# Reading the interface between a minibinder and yeast UBC12

The surface covered by this binder runs from the target's lysine- and arginine-rich N-terminal helix, through a loop and the next helix, to loops bearing prolines and other nonpolar residues. The target is UBC12, the NEDD8-conjugating enzyme of Saccharomyces cerevisiae, and the binder is a three-helix miniprotein of 92 residues. Every structure and outcome here comes from computational prediction, not from measurement.

Target sequence: MLKLRQLQKKKQKENENSSSIQPNLSAARIRLKRDLDSLDLPPTVTLNVITSPDSADRSQSPKLEVIVRPDEGYYNYGSINFNLDFNEVYPIEPPKVVCLKKIFHPNIDLKGNVCLNILREDWSPALDLQSIITGLLFLFLEPNPNDPLNKDAAKLLCEGEKEFAEAVRLTMSGGSIEHVKYDNIVSP

Starting binder: SEEEIKKALIEEILDQSEVLEREFEKELKKVKDPKIKKEQIDKAEEFIFLFLQFLEKAEEYTAKELKKKLKDFMDFVRKEFEEIFKVLRKNQ

Each candidate is made from the running best, initially the starting binder, and compared with it. Mutations always refer to the binder, as do residues not marked as the target's.

## Around the target's N-terminal helix

Problem: How does a candidate fare with Asp15Ser and Glu18Ile in helix 1, Phe51Tyr in helix 2 and Phe76Trp in helix 3?

Solution: It ranks about the same and is not kept. Both salt bridges from positions 15 and 18 to target Arg5 disappear. Tyr51 still meets target Leu4, while position 76 keeps target Pro125 and trades target Ala126 for Pro91. Either those bridges matter little or other changes offset their loss.

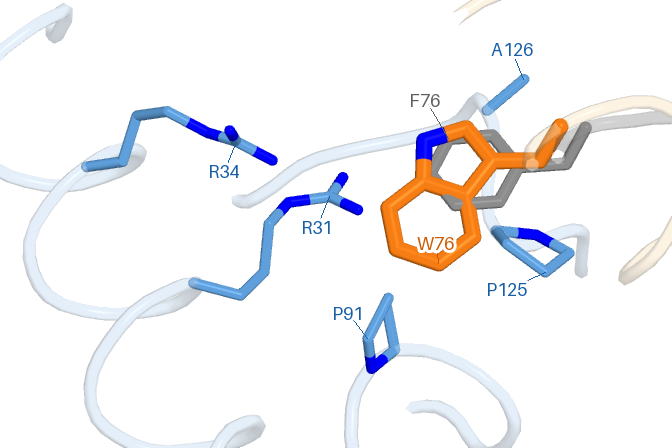
Phe76Trp near target Arg31, Pro91, Pro125 and Ala126, with the old side chain gray, the new one orange and target residues blue. The close-ups each come from a single predicted structure, whose polar contacts are dashed; only those that persist from model to model count as bonds in the text.

Problem: What follows from Ile13Val in helix 1 with Glu45Gln in helix 2?

Solution: The pair ranks slightly lower and is dropped. Val13 loses a marginal contact with target Leu4, and Gln45 rests against target Leu2 as the glutamate did. Neighboring contacts rearrange without revealing a clear cause.

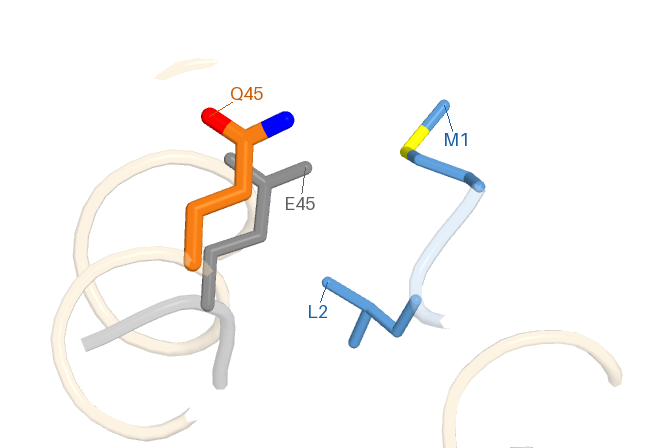
Glu45Gln beside target Met1 and Leu2.

Problem: What happens when helix 2 takes Ile48Val and Phe49Glu?

Solution: This candidate ranks lower, so the start remains the running best. Ile48 had covered target Leu4, and Phe49 target Leu2 and Pro23, but the mutant cannot be placed reliably. Shortening one nonpolar side chain and charging the other probably suits this greasy patch poorly.

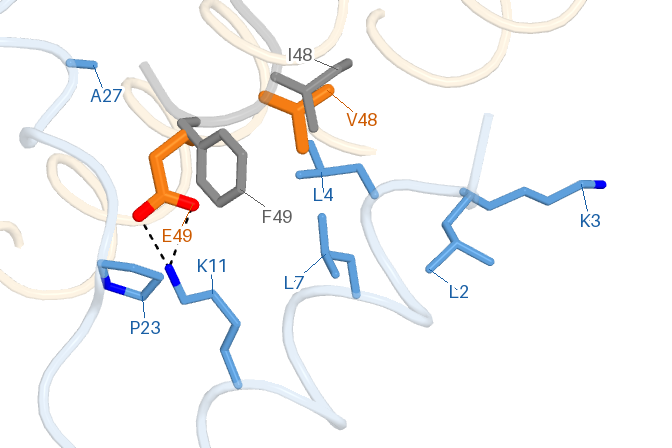
Ile48Val and Phe49Glu with target Leu2, Leu4, Leu7 and Pro23.

Problem: Does the charge reversal Glu56Lys in helix 2 matter?

Solution: The rank hardly moves, and Glu56 stays. A salt bridge to target Lys11 gives way to two neighboring positive charges. Flexible lysines in water may tolerate that proximity at little cost.

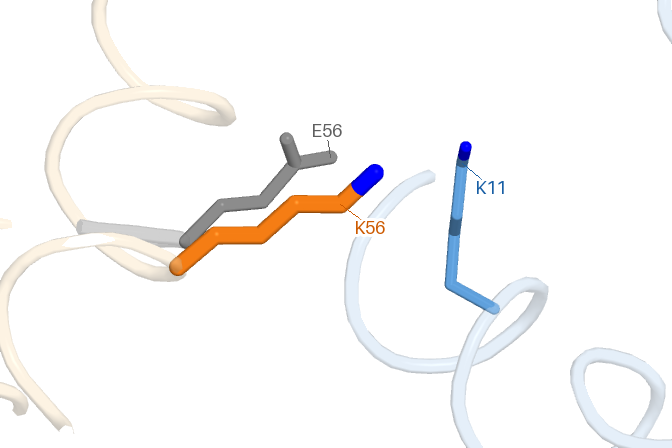
Glu56Lys beside target Lys11.

Problem: Where do Ile41Met and Leu52Ile, both in helix 2, leave the design?

Solution: It ranks about level, and neither is adopted. Position 41 has no lasting contact in either form. The binder shifts, however: Leu52 lay against target Leu4, Leu7 and Gln8, whereas Ile52 meets target Lys9 and Lys13. Similar ranks can conceal different poses.

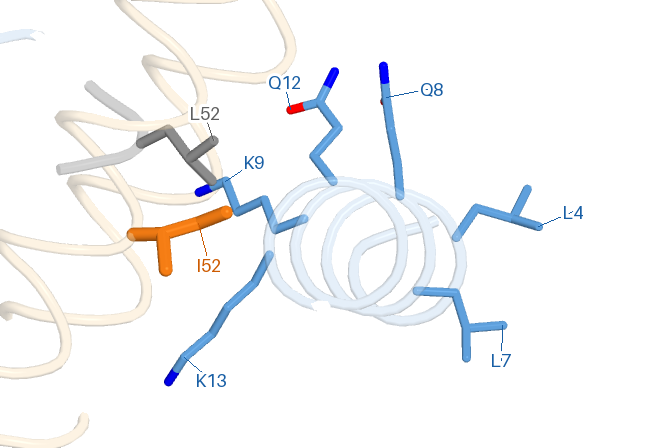
Leu52Ile with target Leu4, Leu7, Gln8, Lys9 and Lys13.

## The binder's second and third helices and their connecting loop

Problem: What does Glu45Gln do alongside the loop mutation Tyr61Asn?

Solution: Together they rank higher and become the running best. Asn61 gives up the tyrosine's hydrogen bond to target Glu93. Position 45 stays on target Leu2, now joined by binder Glu21, Phe24 and Ala44. Those same gains appeared when Glu45Gln accompanied Ile13Val, so they do not by themselves explain the rise.

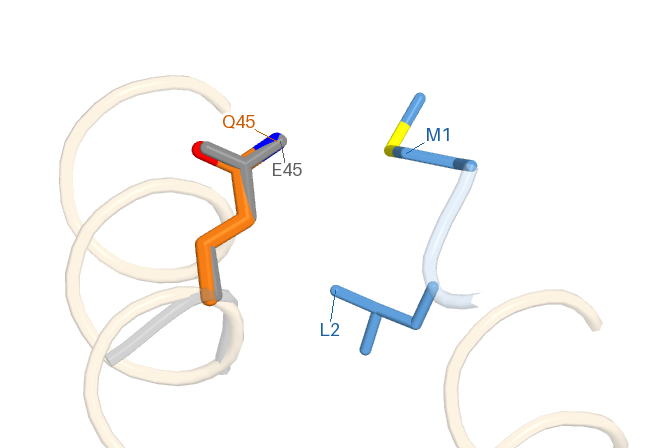
Glu45Gln near target Met1 and Leu2, with the old binder superimposed on the new pose.

Problem: How does the design respond to Leu55Met in helix 2 and Glu80Trp in helix 3?

Solution: It ranks far lower, and both are discarded. Leu55 had touched target Leu4 and Gln8, and Glu80 had formed a salt bridge with target Arg34. No dependable pose emerges afterward. Replacing that acid with a bulky ring is a plausible cause, though the methionine may contribute.

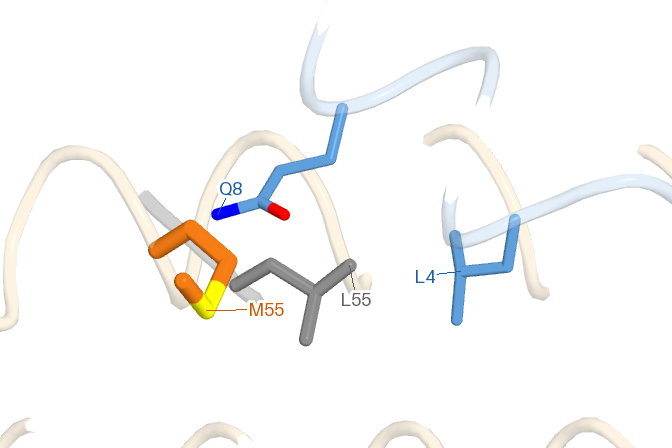
Leu55Met with target Leu4 and Gln8.

Problem: What comes of Lys68Asn and Asp72Ile in helix 3?

Solution: The candidate ranks far lower, leaving the running best unchanged. Lys68 had paired with target Asp122, while Asp72 hydrogen-bonded to target Ser124 and touched target Ala126. The mutant's placement is uncertain. Asparagine lacks the charge and isoleucine the hydrogen-bonding group, so lost polar pairing may be responsible.

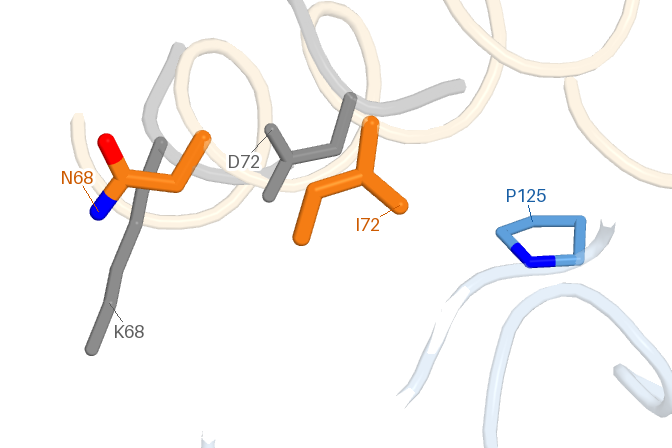
Asp72Ile and Lys68Asn near target Pro125, with the old binder superimposed on the new pose.

## Where the target's loop enters its next helix

Problem: What is the effect of Glu46Ala alone, in helix 2?

Solution: This design ranks far higher and takes over as the running best. Glu46 had hydrogen-bonded to target Asn24 and lain against target Ser26 and Ala27. Ala46 instead sits on target Leu25 and Ala27, while binder Asp42 picks up the hydrogen bond to target Asn24 and also touches target Leu25. A methyl group probably fits here more snugly than a long, charged side chain.

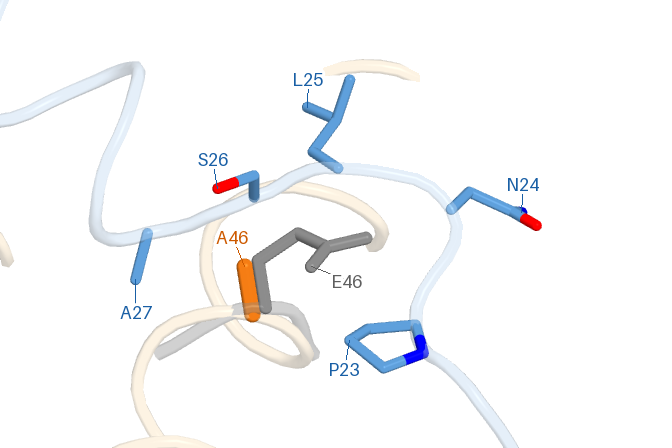
Glu46Ala with target Asn24, Leu25, Ser26 and Ala27.

## The target's leucines and prolines

Problem: How do two tyrosines fare, Leu52Tyr in helix 2 and Phe76Tyr in helix 3?

Solution: The rank is essentially unchanged, and the candidate is set aside. Tyr52 retains target Leu4 and Leu7 but loses target Gln8. Tyr76 adds target Pro125 to existing contacts with target Arg31 and Pro91. Both sites appear to have room for tyrosine.

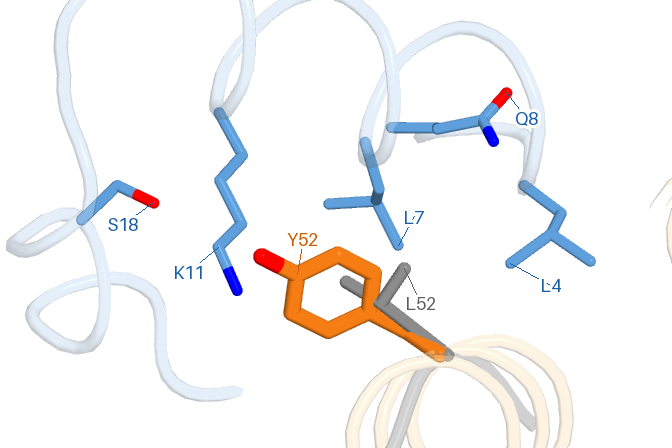
Leu52Tyr with target Leu4, Leu7, Gln8 and Lys11.

Problem: What about two glutamines, Glu11Gln in helix 1 and Phe76Gln in helix 3?

Solution: They rank alongside the running best without replacing it. Gln11 only grazes target Arg5, and the salt bridges from positions 11 and 15 vanish. Gln76 leaves target Pro91 but hydrogen-bonds to target Arg31 and touches target Pro125 and Ala126, perhaps making up for the missing ring.

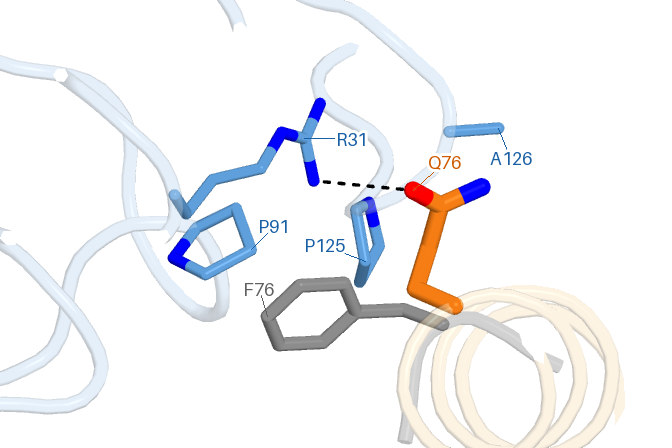
Phe76Gln with target Arg31, Pro91, Pro125 and Ala126.

Problem: What if Leu52Tyr and Phe76Tyr come with Arg22Asp in helix 1 and Phe51Ser in helix 2?

Solution: The combination ranks slightly higher, and all four are carried forward. Asp22 brushes target Lys3, where arginine had no stable contact, and Ser51 stays against target Leu4. Position 52 exchanges target Leu4 for Lys11, and Tyr76 adds target Pro125. Since the tyrosines alone made little difference, the gain seems to need at least one of the other mutations. An acid may suit this positively charged neighborhood.

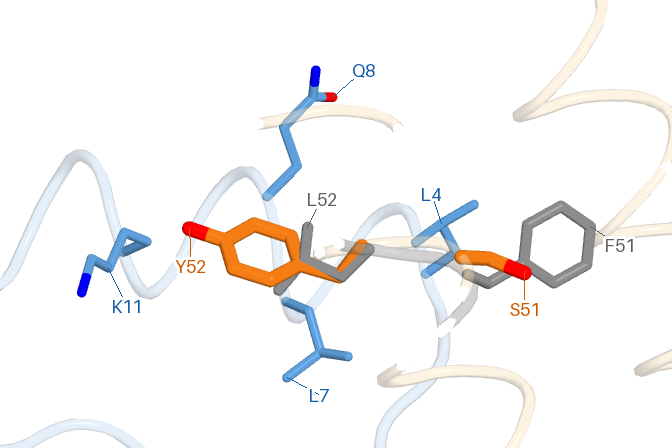
Leu52Tyr and Phe51Ser with target Leu4, Leu7, Gln8 and Lys11.

## The target's N-terminus and its Ile92 loop

Problem: Does Ser17Ile in helix 1 alter the ranking?

Solution: Not appreciably, so serine stays. Either side chain lies against target Leu4, and the extra nonpolar bulk brings no evident benefit. Elsewhere, binder Glu56 comes near the similarly charged target Glu14.

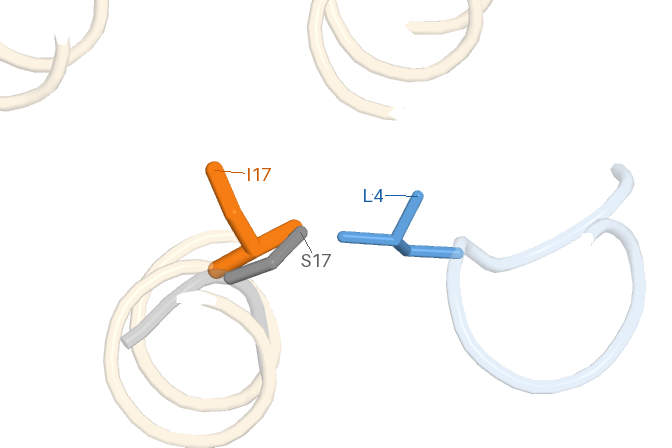
Ser17Ile beside target Leu4.

Problem: What happens when Asn61Tyr restores the loop's original residue?

Solution: The design ranks about the same, and Asn61 is retained. Asparagine had no persistent contact, and tyrosine merely skims target Ile92 without regaining its hydrogen bond to target Glu93. In this setting, the choice seems unimportant.

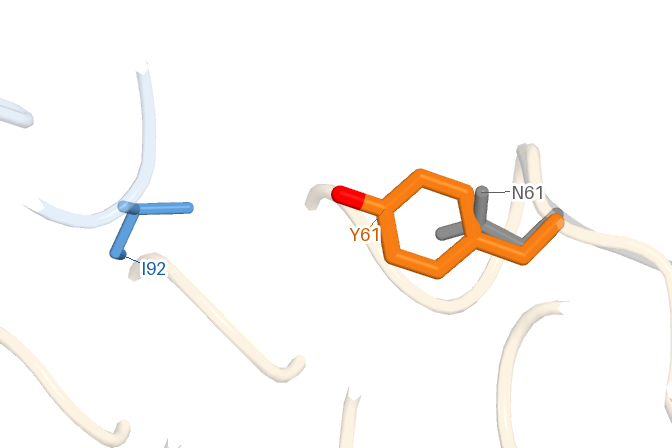
Asn61Tyr beside target Ile92.

Problem: How does Phe24Ile in helix 1 fare with Tyr52Val, Gln53Trp and Lys57Val in helix 2?

Solution: The set ranks lower and is rejected. Ile24 scarcely reaches target Met1, which phenylalanine had covered. Val52 keeps target Leu7 but loses target Gln8 and Lys11, and position 53 remains on target Val89. Val57 loses both target Val89 and the salt bridge to target Glu93. Reduced reach may explain the drop, but no single mutation can be blamed.

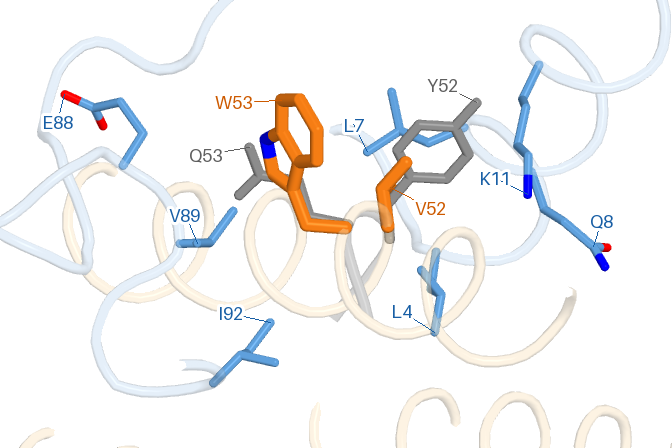
Tyr52Val and Gln53Trp with target Leu7, Gln8, Lys11 and Val89.

Problem: Where does a candidate with Glu11Gln in helix 1 and Phe54Leu in helix 2 land?

Solution: It ranks roughly even with the running best, which stands. Position 11 again loses its salt bridge to target Arg5. Leu54 preserves the ring's contact with target Ile92, suggesting that a smaller nonpolar group can serve.

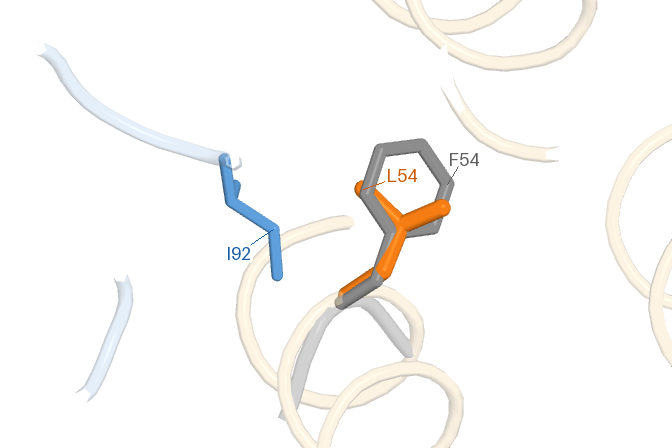
Phe54Leu beside target Ile92.

Problem: What results from Glu21Asp in helix 1 and Phe73Tyr in helix 3?

Solution: The ranking holds steady, and neither is kept. Asp21 still touches target Lys3 but loses the hydrogen bond to the backbone of target Leu4, presumably because it is shorter. Tyr73 meets target Ile92 as phenylalanine did.

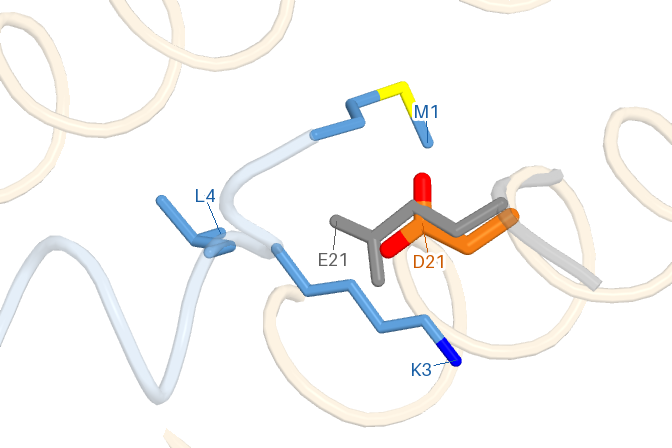
Glu21Asp with target Met1, Lys3 and Leu4.

Problem: How does Glu56Lys in helix 2 behave in the present running best?

Solution: Once more it ranks about the same and is not adopted. Glu56 now has only a glancing contact with target Lys11, so there is no salt bridge to lose. Lys56 lies against that residue despite their shared charge.

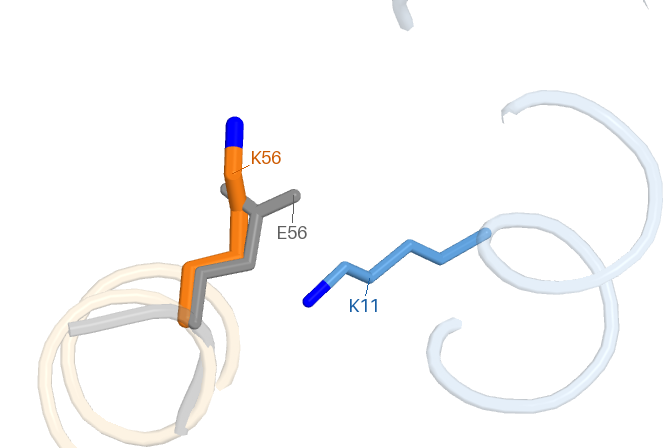
Glu56Lys with target Lys11.

## The interface as a whole

The best design overall carries Arg22Asp, Glu45Gln, Glu46Ala, Phe51Ser, Leu52Tyr, Tyr61Asn and Phe76Tyr. It ranks far higher than the start, and its interface is predicted with confidence.

Final binder: SEEEIKKALIEEILDQSEVLEDEFEKELKKVKDPKIKKEQIDKAQAFIFLSYQFLEKAEENTAKELKKKLKDFMDYVRKEFEEIFKVLRKNQ

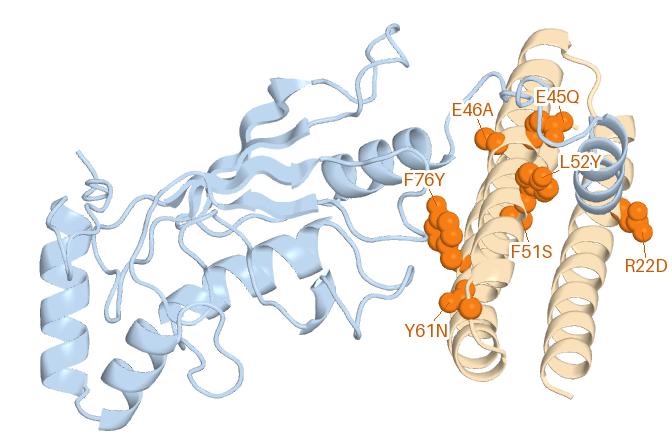
The final complex, with the target pale blue, the binder pale orange and side chains that differ from the start as orange spheres.

The predictions favor a largely nonpolar center. Binder Leu14, Ile48 and Leu55 cover target Leu4, Phe49 meets target Ile21 and Pro23, and Leu50, Phe54 and Phe73 gather around target Ile92. The clearest single preference is alanine over glutamate at binder position 46, facing target Leu25 and Ala27. Leucine or tyrosine serves at position 52, and position 76 accepts several aromatic rings or glutamine.

Around that center, the favored designs keep polar partners: binder Lys57 for target Glu93, Asp72 for target Ser124 and Glu80 for target Arg34. The predictions argue against making these positions hydrophobic, or charging position 49 while shortening 48, although each warning rests on combined mutations. Individual salt bridges to target Arg5 and Lys11 appear to matter much less for predicted binding.